Interviewer: The target is a YciI family protein from Pseudomonadota: MLYVVTLTYSKPKDVVAAHLDSHKAWLVRCIQSGHILAAGPMEAGNAGIIIATSESRHELDALLQQDSFHQNGLVDYDIRAFSPALRAEDFPAAWAADAKPVPVAHKG

The starting nanobody, numbered sequentially like the target, is: QVQLQESGGGLVQAGGSLRLSCAASGNTFYTILMGWYRQAPGKEREFVAAITDVGFAVYADSVKGRFTISRDNAKNTVYLQMNSLKPEDTAVYYCASGTHRYWGQGTQVTVSS

Backbone model:
């Protein structure tokens, strides 16, 4: 199961910025553990996105509780789960084991 | 890579208690979240409990108030204290670390009525 997690900031940017280093450190740990695929700010708006995988929603919720943004009440979460049916061939199979790989077109 | 070894399973009468252990070795980045899942014969594997390396714990509704997950970070070991056991708790219990790629071999828990 993959999860799209949207974190919408509910506090002023300077309050959020005070916790950014601890938030990034938490993201790095979760990437290294294999729970997070990618994370970054939304191009527009006052929010960030995390692409995650977890064996269960329970485990995802526990990981999110470690995030300093959660602990300090700086964000509201929107969490959307999906089961990948298709994946690009180069997308790691471990993150979408049941998805059908689709070959990527090459420019010569 | 991480290796996981479960212990502490066995046969117990209903209402009894067991304590499971799971020792992790290898890359500690895969132990930020550790947990327990179980599988009864003819059923799918189900979530039981999980704990983060800073102590946040979550439980399946079916075990809340009866089971307690804990960990000793110095030993890189996670424990599941199972109290007030019921026949429906009979299953193979699996320790898990990181994503579902790191599983122990499982330990049998049998609760007789």
């Amino acid at each position: 199961m993959l999860y799209v997690v949207t974190l919408t900031y509910s506090k002023p940017k300077d309050v959020v910025a005070a916790h950014l280093d601890s938030h990034k450190a938490w993201l790095v740990r979760c990437i290294q553990s294999g729970h997070i695929l990618a994370a970054g700010p939304m191009e527009a708006g006052n929010a960030g996105i995390i692409i995650a995988t977890s064996e269960s929603r329970h485990e995802l919720d526990a990981l999110l509780q470690q995030d300093s943004f959660h602990q300090n009440g700086l964000v509201d979460y929107d969490i959307r789960a999906f089961s990948p049916a298709l994946r690009a061939e180069d997308f790691p199979a471990a993150w979408a084991a049941d998805a059908k790989p689709v070959p990527v077109a090459h420019k010569g | 890579q991480v290796q996981l070894q479960e212990s502490g399973g066995g046969l117990v009468q209903a209402g009894g208690s067991l304590r499971l252990s799971c020792a992790a070795s290898g890359n500690t980045f895969y132990t930020i979240l550790m947990g327990w899942y179980r599988q009864a014969p003819g059923k799918e594997r189900e979530f039981v409990a999980a704990i983060t390396d800073v102590g946040f714990a979550v439980y399946a509704d079916s075990v809340k108030g009866r089971f307690t997950i804990s960990r000793d970070n110095a030993k890189n070991t996670v424990y599941l204290q199972m109290n007030s056991l019921k026949p429906e708790d009979t299953a193979v219990y699996y320790c898990a670390s990181g994503t579902h790629r790191y599983w122990g071999q499982g330990t049998q828990v049998t609760v007789s009525s």

Designer: All the structures and binding effects we discuss are computed, not measured.

Interviewer: The first round is T52H, in CDR2. The binder's Thr52 rests against the target's Ala62 and Gln66 and hydrogen-bonds to that glutamine. What happens?

Designer: The modelled interface deteriorates, and the variant cannot be placed with confidence. An imidazole ring may be too large where threonine offers a hydroxyl close to the backbone. We stay with the starting design.

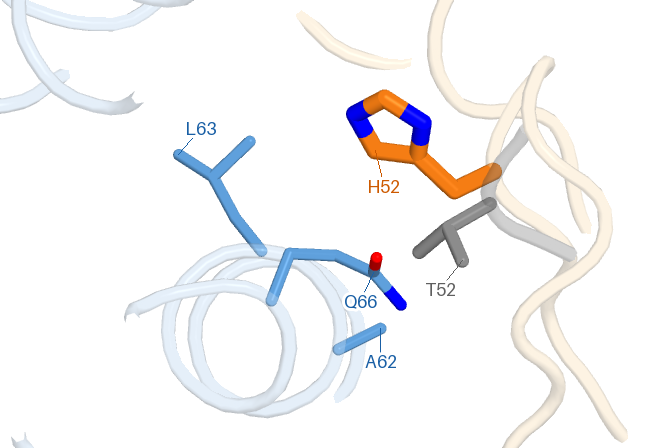
T52H beside the target's Ala62, Leu63 and Gln66, with the old side chain gray, the new one orange and target residues blue. Here and below, any dashes link polar atoms that lie close in one sampled model; only those that persist from model to model count as bonds in the text.

Interviewer: What about F29Y/L33Y? In CDR1, Phe29 touches the target's Gln32, while Leu33 lies against its His35, Glu59 and Leu63.

Designer: The pair is predicted to bind worse and is dropped. No reliable pose emerges. Tyrosine might crowd the leucine's site, but I cannot separate the two edits.

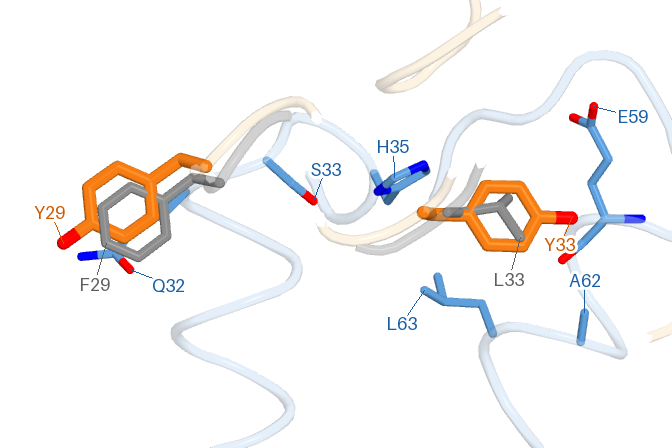
F29Y/L33Y with the target's Gln32, His35, Glu59 and Leu63.

Interviewer: Next is I32V/A50L. Ile32 in CDR1 contacts the target's Arg29, Ser33 and Leu63; Ala50 in CDR2 contacts its Glu59.

Designer: Computed binding goes down, so neither is kept. The binding geometry is uncertain here too. Valine removes a carbon from a packing side chain and leucine adds bulk beside an acid; either could be costly.

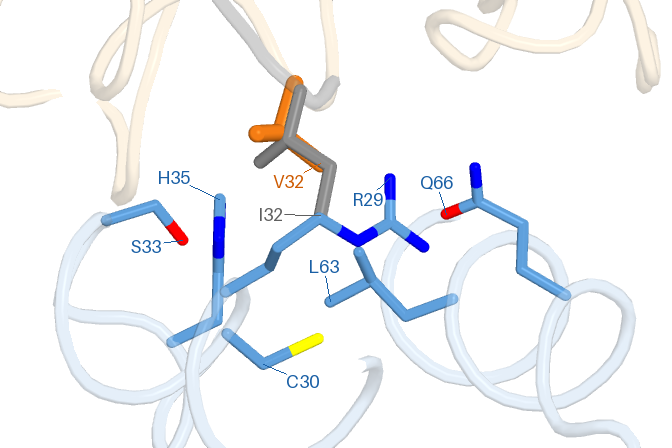
I32V near the target's Arg29, Ser33 and Leu63.

Interviewer: And G98Q, in CDR3, where the glycine backbone hydrogen-bonds to the target's His35?

Designer: It is disfavored by the calculation and set aside. Without a trustworthy pose, I can only suggest that the loop needs glycine's flexibility or lacks room for glutamine.

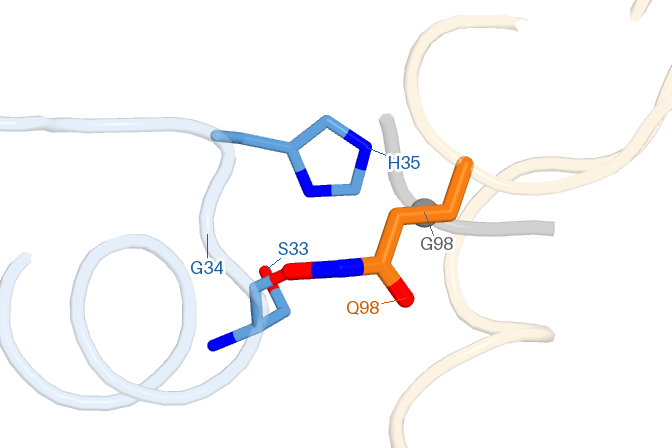
G98Q beside the target's Ser33, Gly34 and His35.

Interviewer: How does I32L/V54G fare? Ile32 has those contacts with the target's Arg29, Ser33 and Leu63, and Val54 in CDR2 leans on its Gln66.

Designer: The modelled interface improves, making this the baseline. Leu32 keeps all three partners and adds the target's Cys30. Gly54 only grazes Gln66, and the binder's Gly98 loses its bond to His35. Leucine's branching may fit this helical surface better, though removing the valine could also contribute.

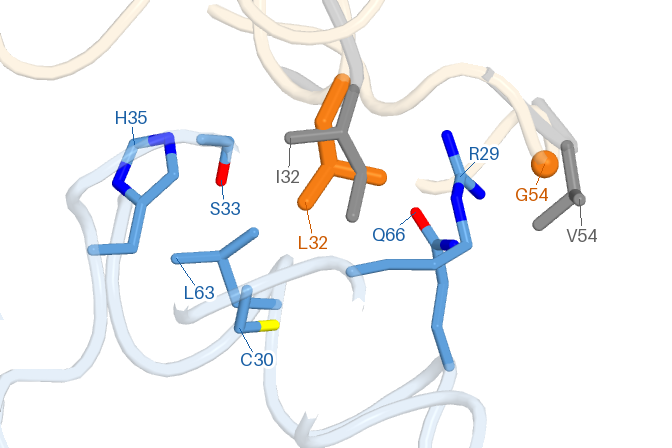
I32L/V54G with the target's Arg29, Cys30, Ser33, Leu63 and Gln66.

Interviewer: Then F29G/D53N. Phe29 touches the target's Gln32. Asp53, in CDR2, forms a salt bridge with its Arg29 and a hydrogen bond with its Gln66.

Designer: This variant is predicted to bind worse, so the baseline stands. Gly29 hardly reaches the target's Ser33, and Asn53 merely brushes Gln66. The binder's Leu32 also loses Arg29, although Gly98 regains its bond to His35. Neutral asparagine cannot form the salt bridge, a plausible cost, but the phenyl ring disappears at the same time.

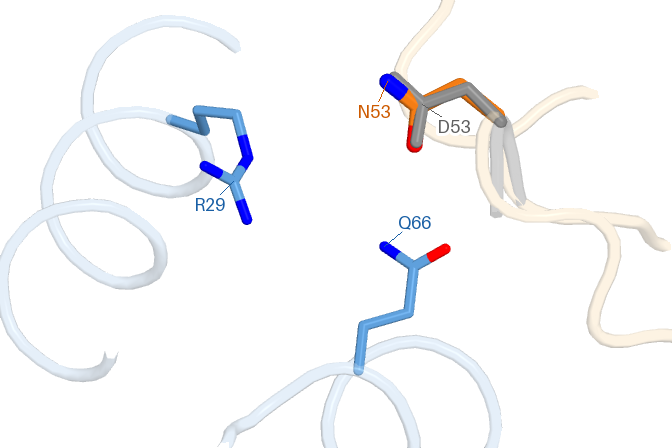
D53N with the target's Arg29 and Gln66.

Interviewer: What does Y30L/H100G do? Tyr30 in CDR1 sits against the target's Ser33, and His100 in CDR3 touches and hydrogen-bonds to its Glu55.

Designer: Computed binding goes up, and both edits carry forward. Leu30 still meets Ser33, while Gly100 has little contact with Glu55 and the binder's Leu33 loses His35. These contacts do not explain the gain, though evidently the histidine's hydrogen bond can be spared.

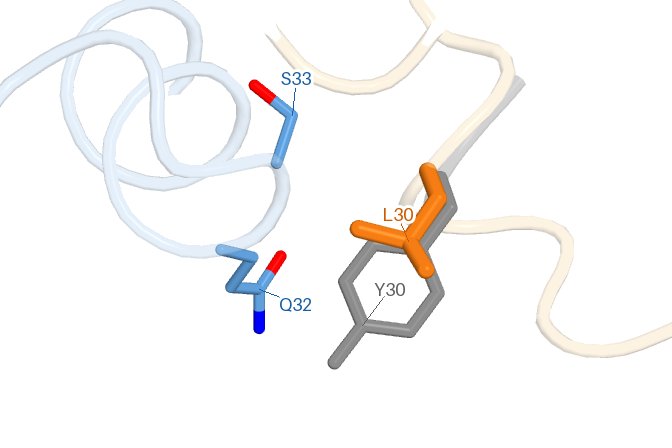
Y30L near the target's Gln32 and Ser33.

Interviewer: Now V58S. This CDR2 valine lies against the target's His58 and Ala62.

Designer: The calculation favors it, and it joins the baseline. Ser58 stays against the target's His58 and hydrogen-bonds to both its backbone and its side chain. The binder's Leu33 regains His35 and its Phe47 picks up Glu59, while Gly54 loses a backbone bond to Gln66. A small hydroxyl probably satisfies polar groups that valine could only cover.

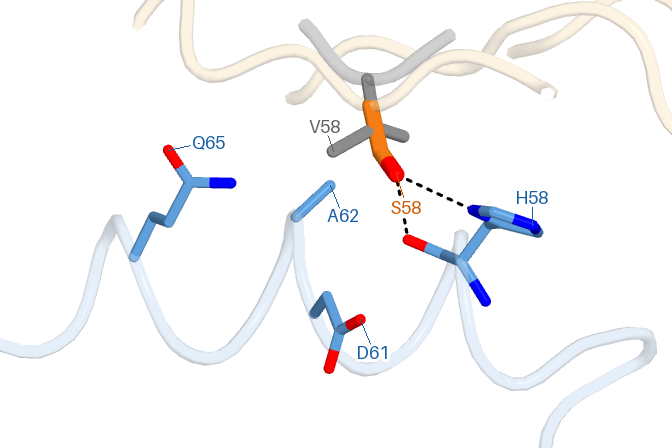
V58S with the target's His58, Asp61, Ala62 and Gln65.

Interviewer: And G54K/R101Q? Gly54 is just within reach of the target's Gln66, and Arg101 in CDR3 skims its Ala94 and Trp95.

Designer: The modelled interface deteriorates sharply, and both are discarded. There is no dependable pose. Lysine could bring unwelcome bulk and positive charge near the target's Arg29, but losing the binder's arginine may matter too.

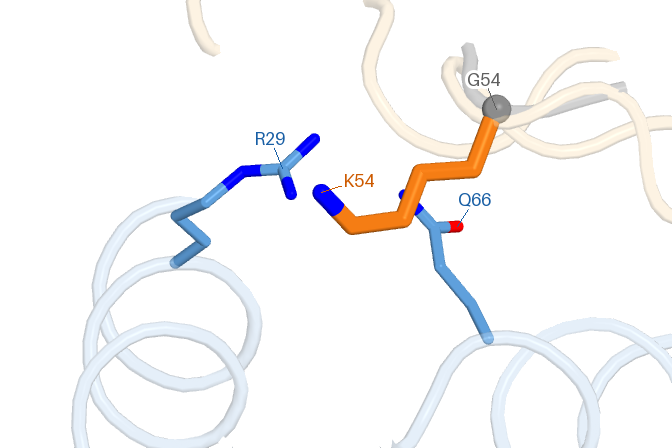
G54K laid onto the earlier design's pose, with the target's Arg29 and Gln66.

Interviewer: M34I changes a CDR1 methionine that makes no consistent contact with the target. What comes of that?

Designer: It is predicted to bind better and is kept. Ile34 makes no lasting contact either, and the binder's Leu33 and Phe47 lose His35 and Glu59, respectively. The contacts give no explanation. This position usually faces the nanobody core, so isoleucine might change how the loop is supported.

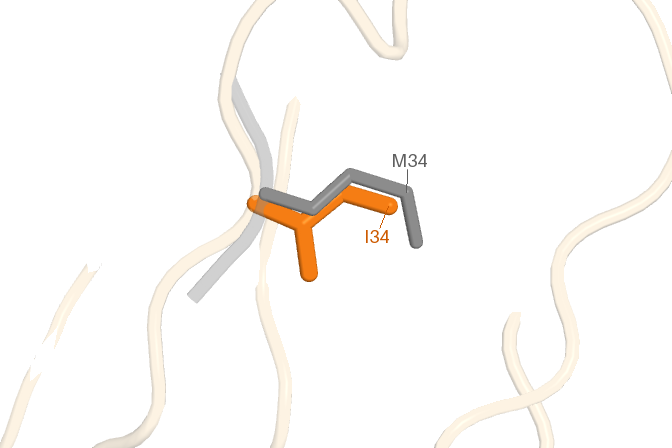
M34I, with no target residue close enough to be drawn.

Interviewer: Next, A50L/A57S, both in CDR2. Ala50 now only grazes the target's Glu59, and the Ala57 backbone hydrogen-bonds to its Gln65.

Designer: Computed binding goes down steeply, so we keep the baseline. Leu50 presses against the target's His58, Glu59 and Ala62, while Ser57 has no stable contact. The binder's Tyr37 loses Glu59, Thr52 loses Leu63, and Phe56 trades Gln66 for Ala62. Leucine may wedge the surfaces apart. Both variants containing it are disfavored by the calculation, but neither tests it alone.

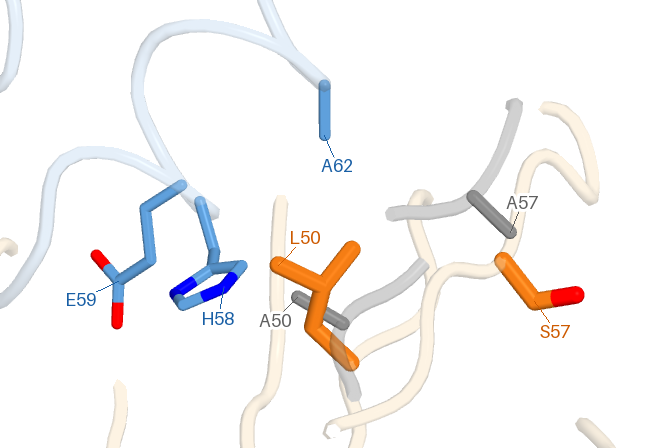
A50L/A57S with the target's His58, Glu59 and Ala62.

Interviewer: What about T99A? In CDR3, Thr99 contacts the target's His35, Thr53 and Ser54.

Designer: The modelled interface improves, giving a new baseline. Ala99 keeps His35 and Thr53 and adds a backbone hydrogen bond to His35. The binder's Leu30 gains contact with the target's Ser33, and its framework residues Tyr37 and Phe47 reach Ser56. The smaller side chain probably lets the loop settle closer.

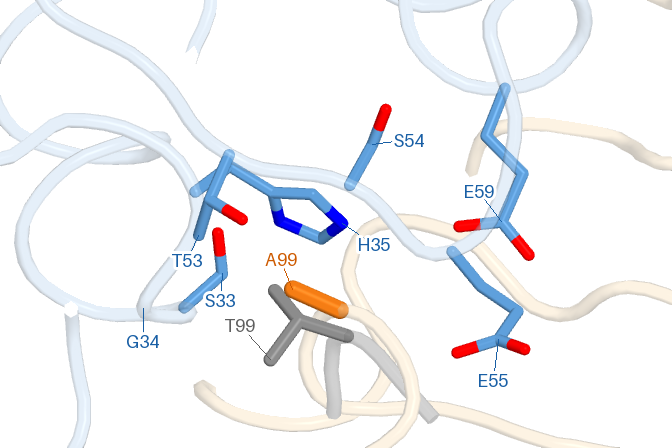
T99A near the target's His35, Thr53 and Ser54.

Interviewer: How about A57F on its own, replacing the alanine whose backbone bonds to the target's Gln65?

Designer: Computed binding is about the same, so alanine stays. Phe57 preserves that bond, although the binder's Gly54 loses its bond to Gln66 and Ser58 loses its bond to the target's His58 backbone. The ring finds no partner, suggesting it points away from the interface.

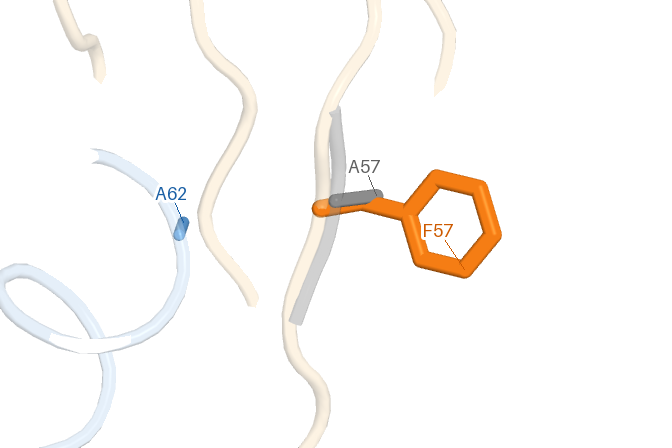
A57F with the target's Ala62.

Interviewer: Then L33N. The binder's Leu33 currently rests on the target's Glu59 and Leu63.

Designer: It is predicted to bind far worse and is rejected. Asn33 hydrogen-bonds to the Glu59 backbone but gives up the leucine's packing, and the binder's Tyr37 stops packing against Glu59. I infer that a hydrogen bond is a poor exchange for nonpolar contact with Leu63.

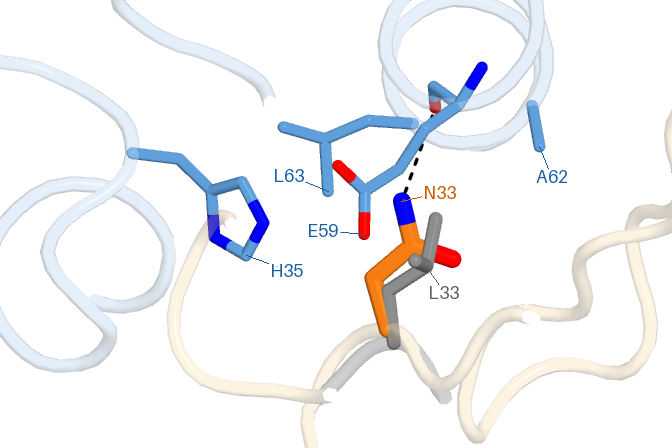
L33N with the target's His35, Glu59, Ala62 and Leu63.

Interviewer: What happens with F29T/F56S? Phe29 touches the target's Gln32, and Phe56 in CDR2 spans its Gln65 and Gln66.

Designer: The calculation disfavors the pair, leaving the baseline unchanged. Thr29 still meets Gln32, but Ser56 reaches only Gln65. The binder's Gly54 and Ala57 lose their backbone bonds to Gln66 and Gln65. The ring at 56 may steady that stretch of CDR2, though its effect is not isolated.

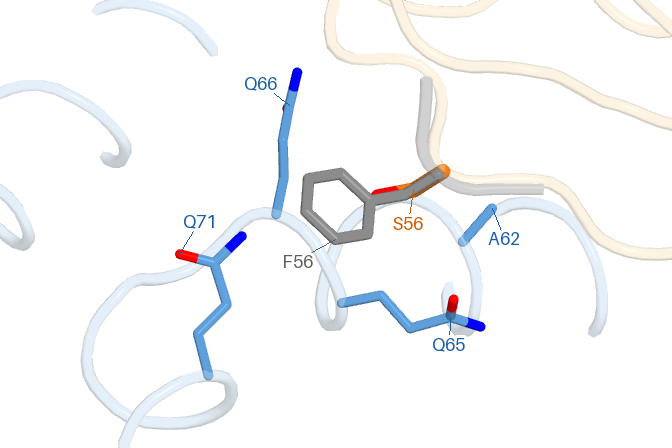
F56S near the target's Gln65 and Gln66.

Interviewer: And A99N? Ala99 touches the target's His35 and Thr53, with a backbone bond to His35.

Designer: Computed binding goes down, and alanine remains. Asn99 bonds to the backbone of the target's Gly34, Thr53 and Glu55 and contacts His35 and Ser54. The binder's Phe47 gains Glu59 and Phe56 gains Gln71, but Tyr37 loses its packing on Ser56, and Gly54 and Arg101 lose their bonds to Gln66 and Gly34. As with threonine, a larger polar side chain seems to compromise the fit elsewhere.

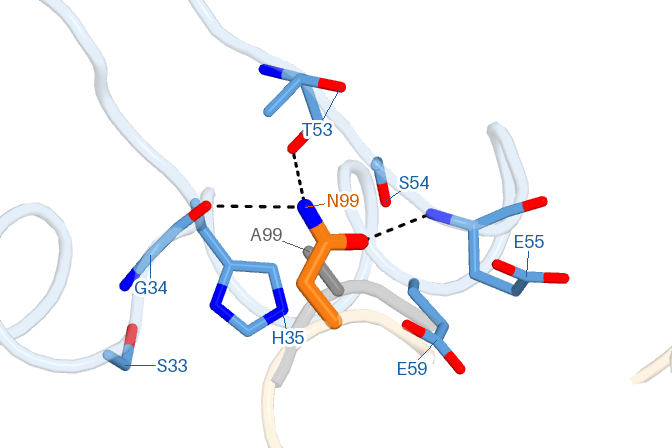
A99N among the target's Gly34, His35, Thr53, Ser54 and Glu55.

Interviewer: What does A57M do, given Ala57's backbone bond to the target's Gln65?

Designer: The modelled interface is essentially unchanged, and the edit is not adopted. Met57 keeps the bond and adds nothing. Together with phenylalanine, that suggests the backbone does the work here.

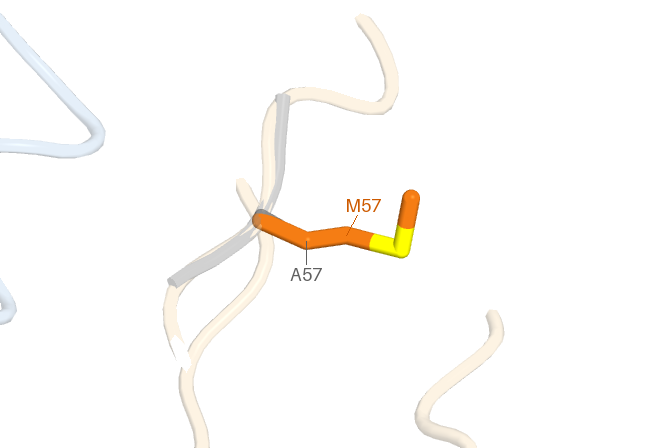
A57M, with no target residue near enough to be shown.

Interviewer: And L32S? The binder's Leu32 nestles against the target's Arg29, Cys30, Ser33 and Leu63.

Designer: It is predicted to bind worse, so leucine stays. Ser32 makes only a glancing contact with Ser33. The binder's Asp53 loses both its salt bridge to Arg29 and its bond to Gln66, and Ala57 loses its bond to Gln65. Leucine probably fills this patch and helps hold the neighboring polar contacts in place.

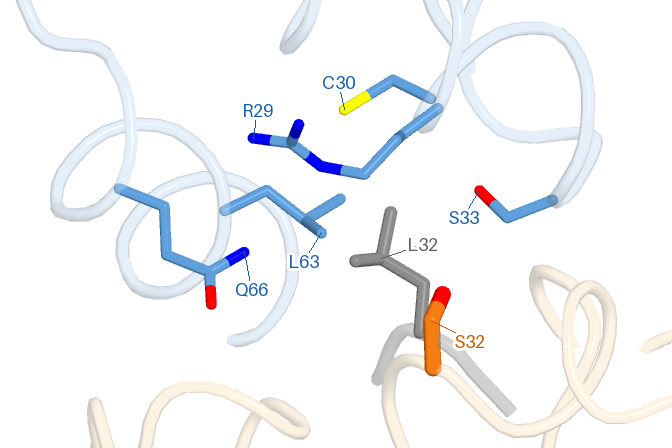
L32S with the target's Arg29, Cys30, Ser33, Leu63 and Gln66.

Interviewer: Which design comes out best overall?

Designer: The one carrying Y30L/I32L/M34I/V54G/V58S/T99A/H100G. It has a confidently modelled interface and is predicted to bind far better than the start. Its sequence is: QVQLQESGGGLVQAGGSLRLSCAASGNTFLTLLIGWYRQAPGKEREFVAAITDGGFASYADSVKGRFTISRDNAKNTVYLQMNSLKPEDTAVYYCASGAGRYWGQGTQVTVSS

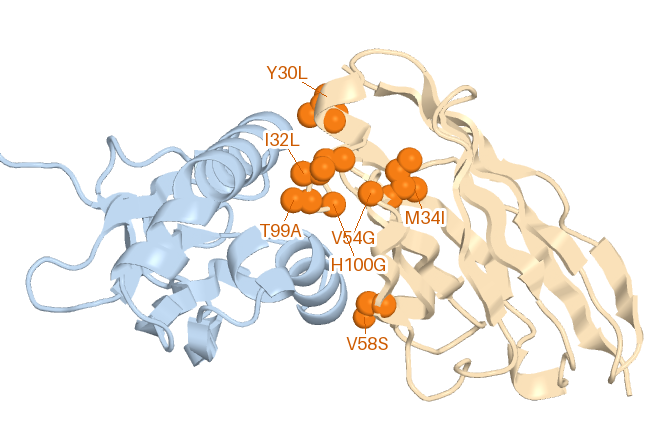
The whole final complex, with the target pale blue, the binder pale orange and side chains that differ from the start as orange spheres.

Interviewer: So what does this target want from a binder?

Designer: The predictions favor leucines at binder positions 32 and 33, covering the target's Leu63 and its surroundings. In CDR2, they favor small hydroxyl side chains, with Thr52 bonding to the target's Gln66 and Ser58 to its His58. Asp53 pairing with the target's Arg29 and Phe56 lying across its Gln65 and Gln66 also look worth keeping, though the evidence comes from paired edits.

In CDR3, the calculation prefers small residues near the target's His35, namely Gly98 and Ala99. The binder's framework completes the modelled interface: Tyr37 hydrogen-bonds to the target's Ser56 and Glu59, Phe47 touches its Ser56 and His58, and Arg45 and Trp103 engage its Glu55 through a salt bridge and packing. Away from the contact surface, isoleucine is favored at binder position 34, while larger nonpolar residues at 57 bring no predicted gain.

The predictions argue against small polar replacements for the binder's leucines at 32 and 33, extra bulk at 52, 98 and 99, and, less certainly, large side chains at 50 and 54. New hydrogen bonds appear to help only when the surrounding fit survives.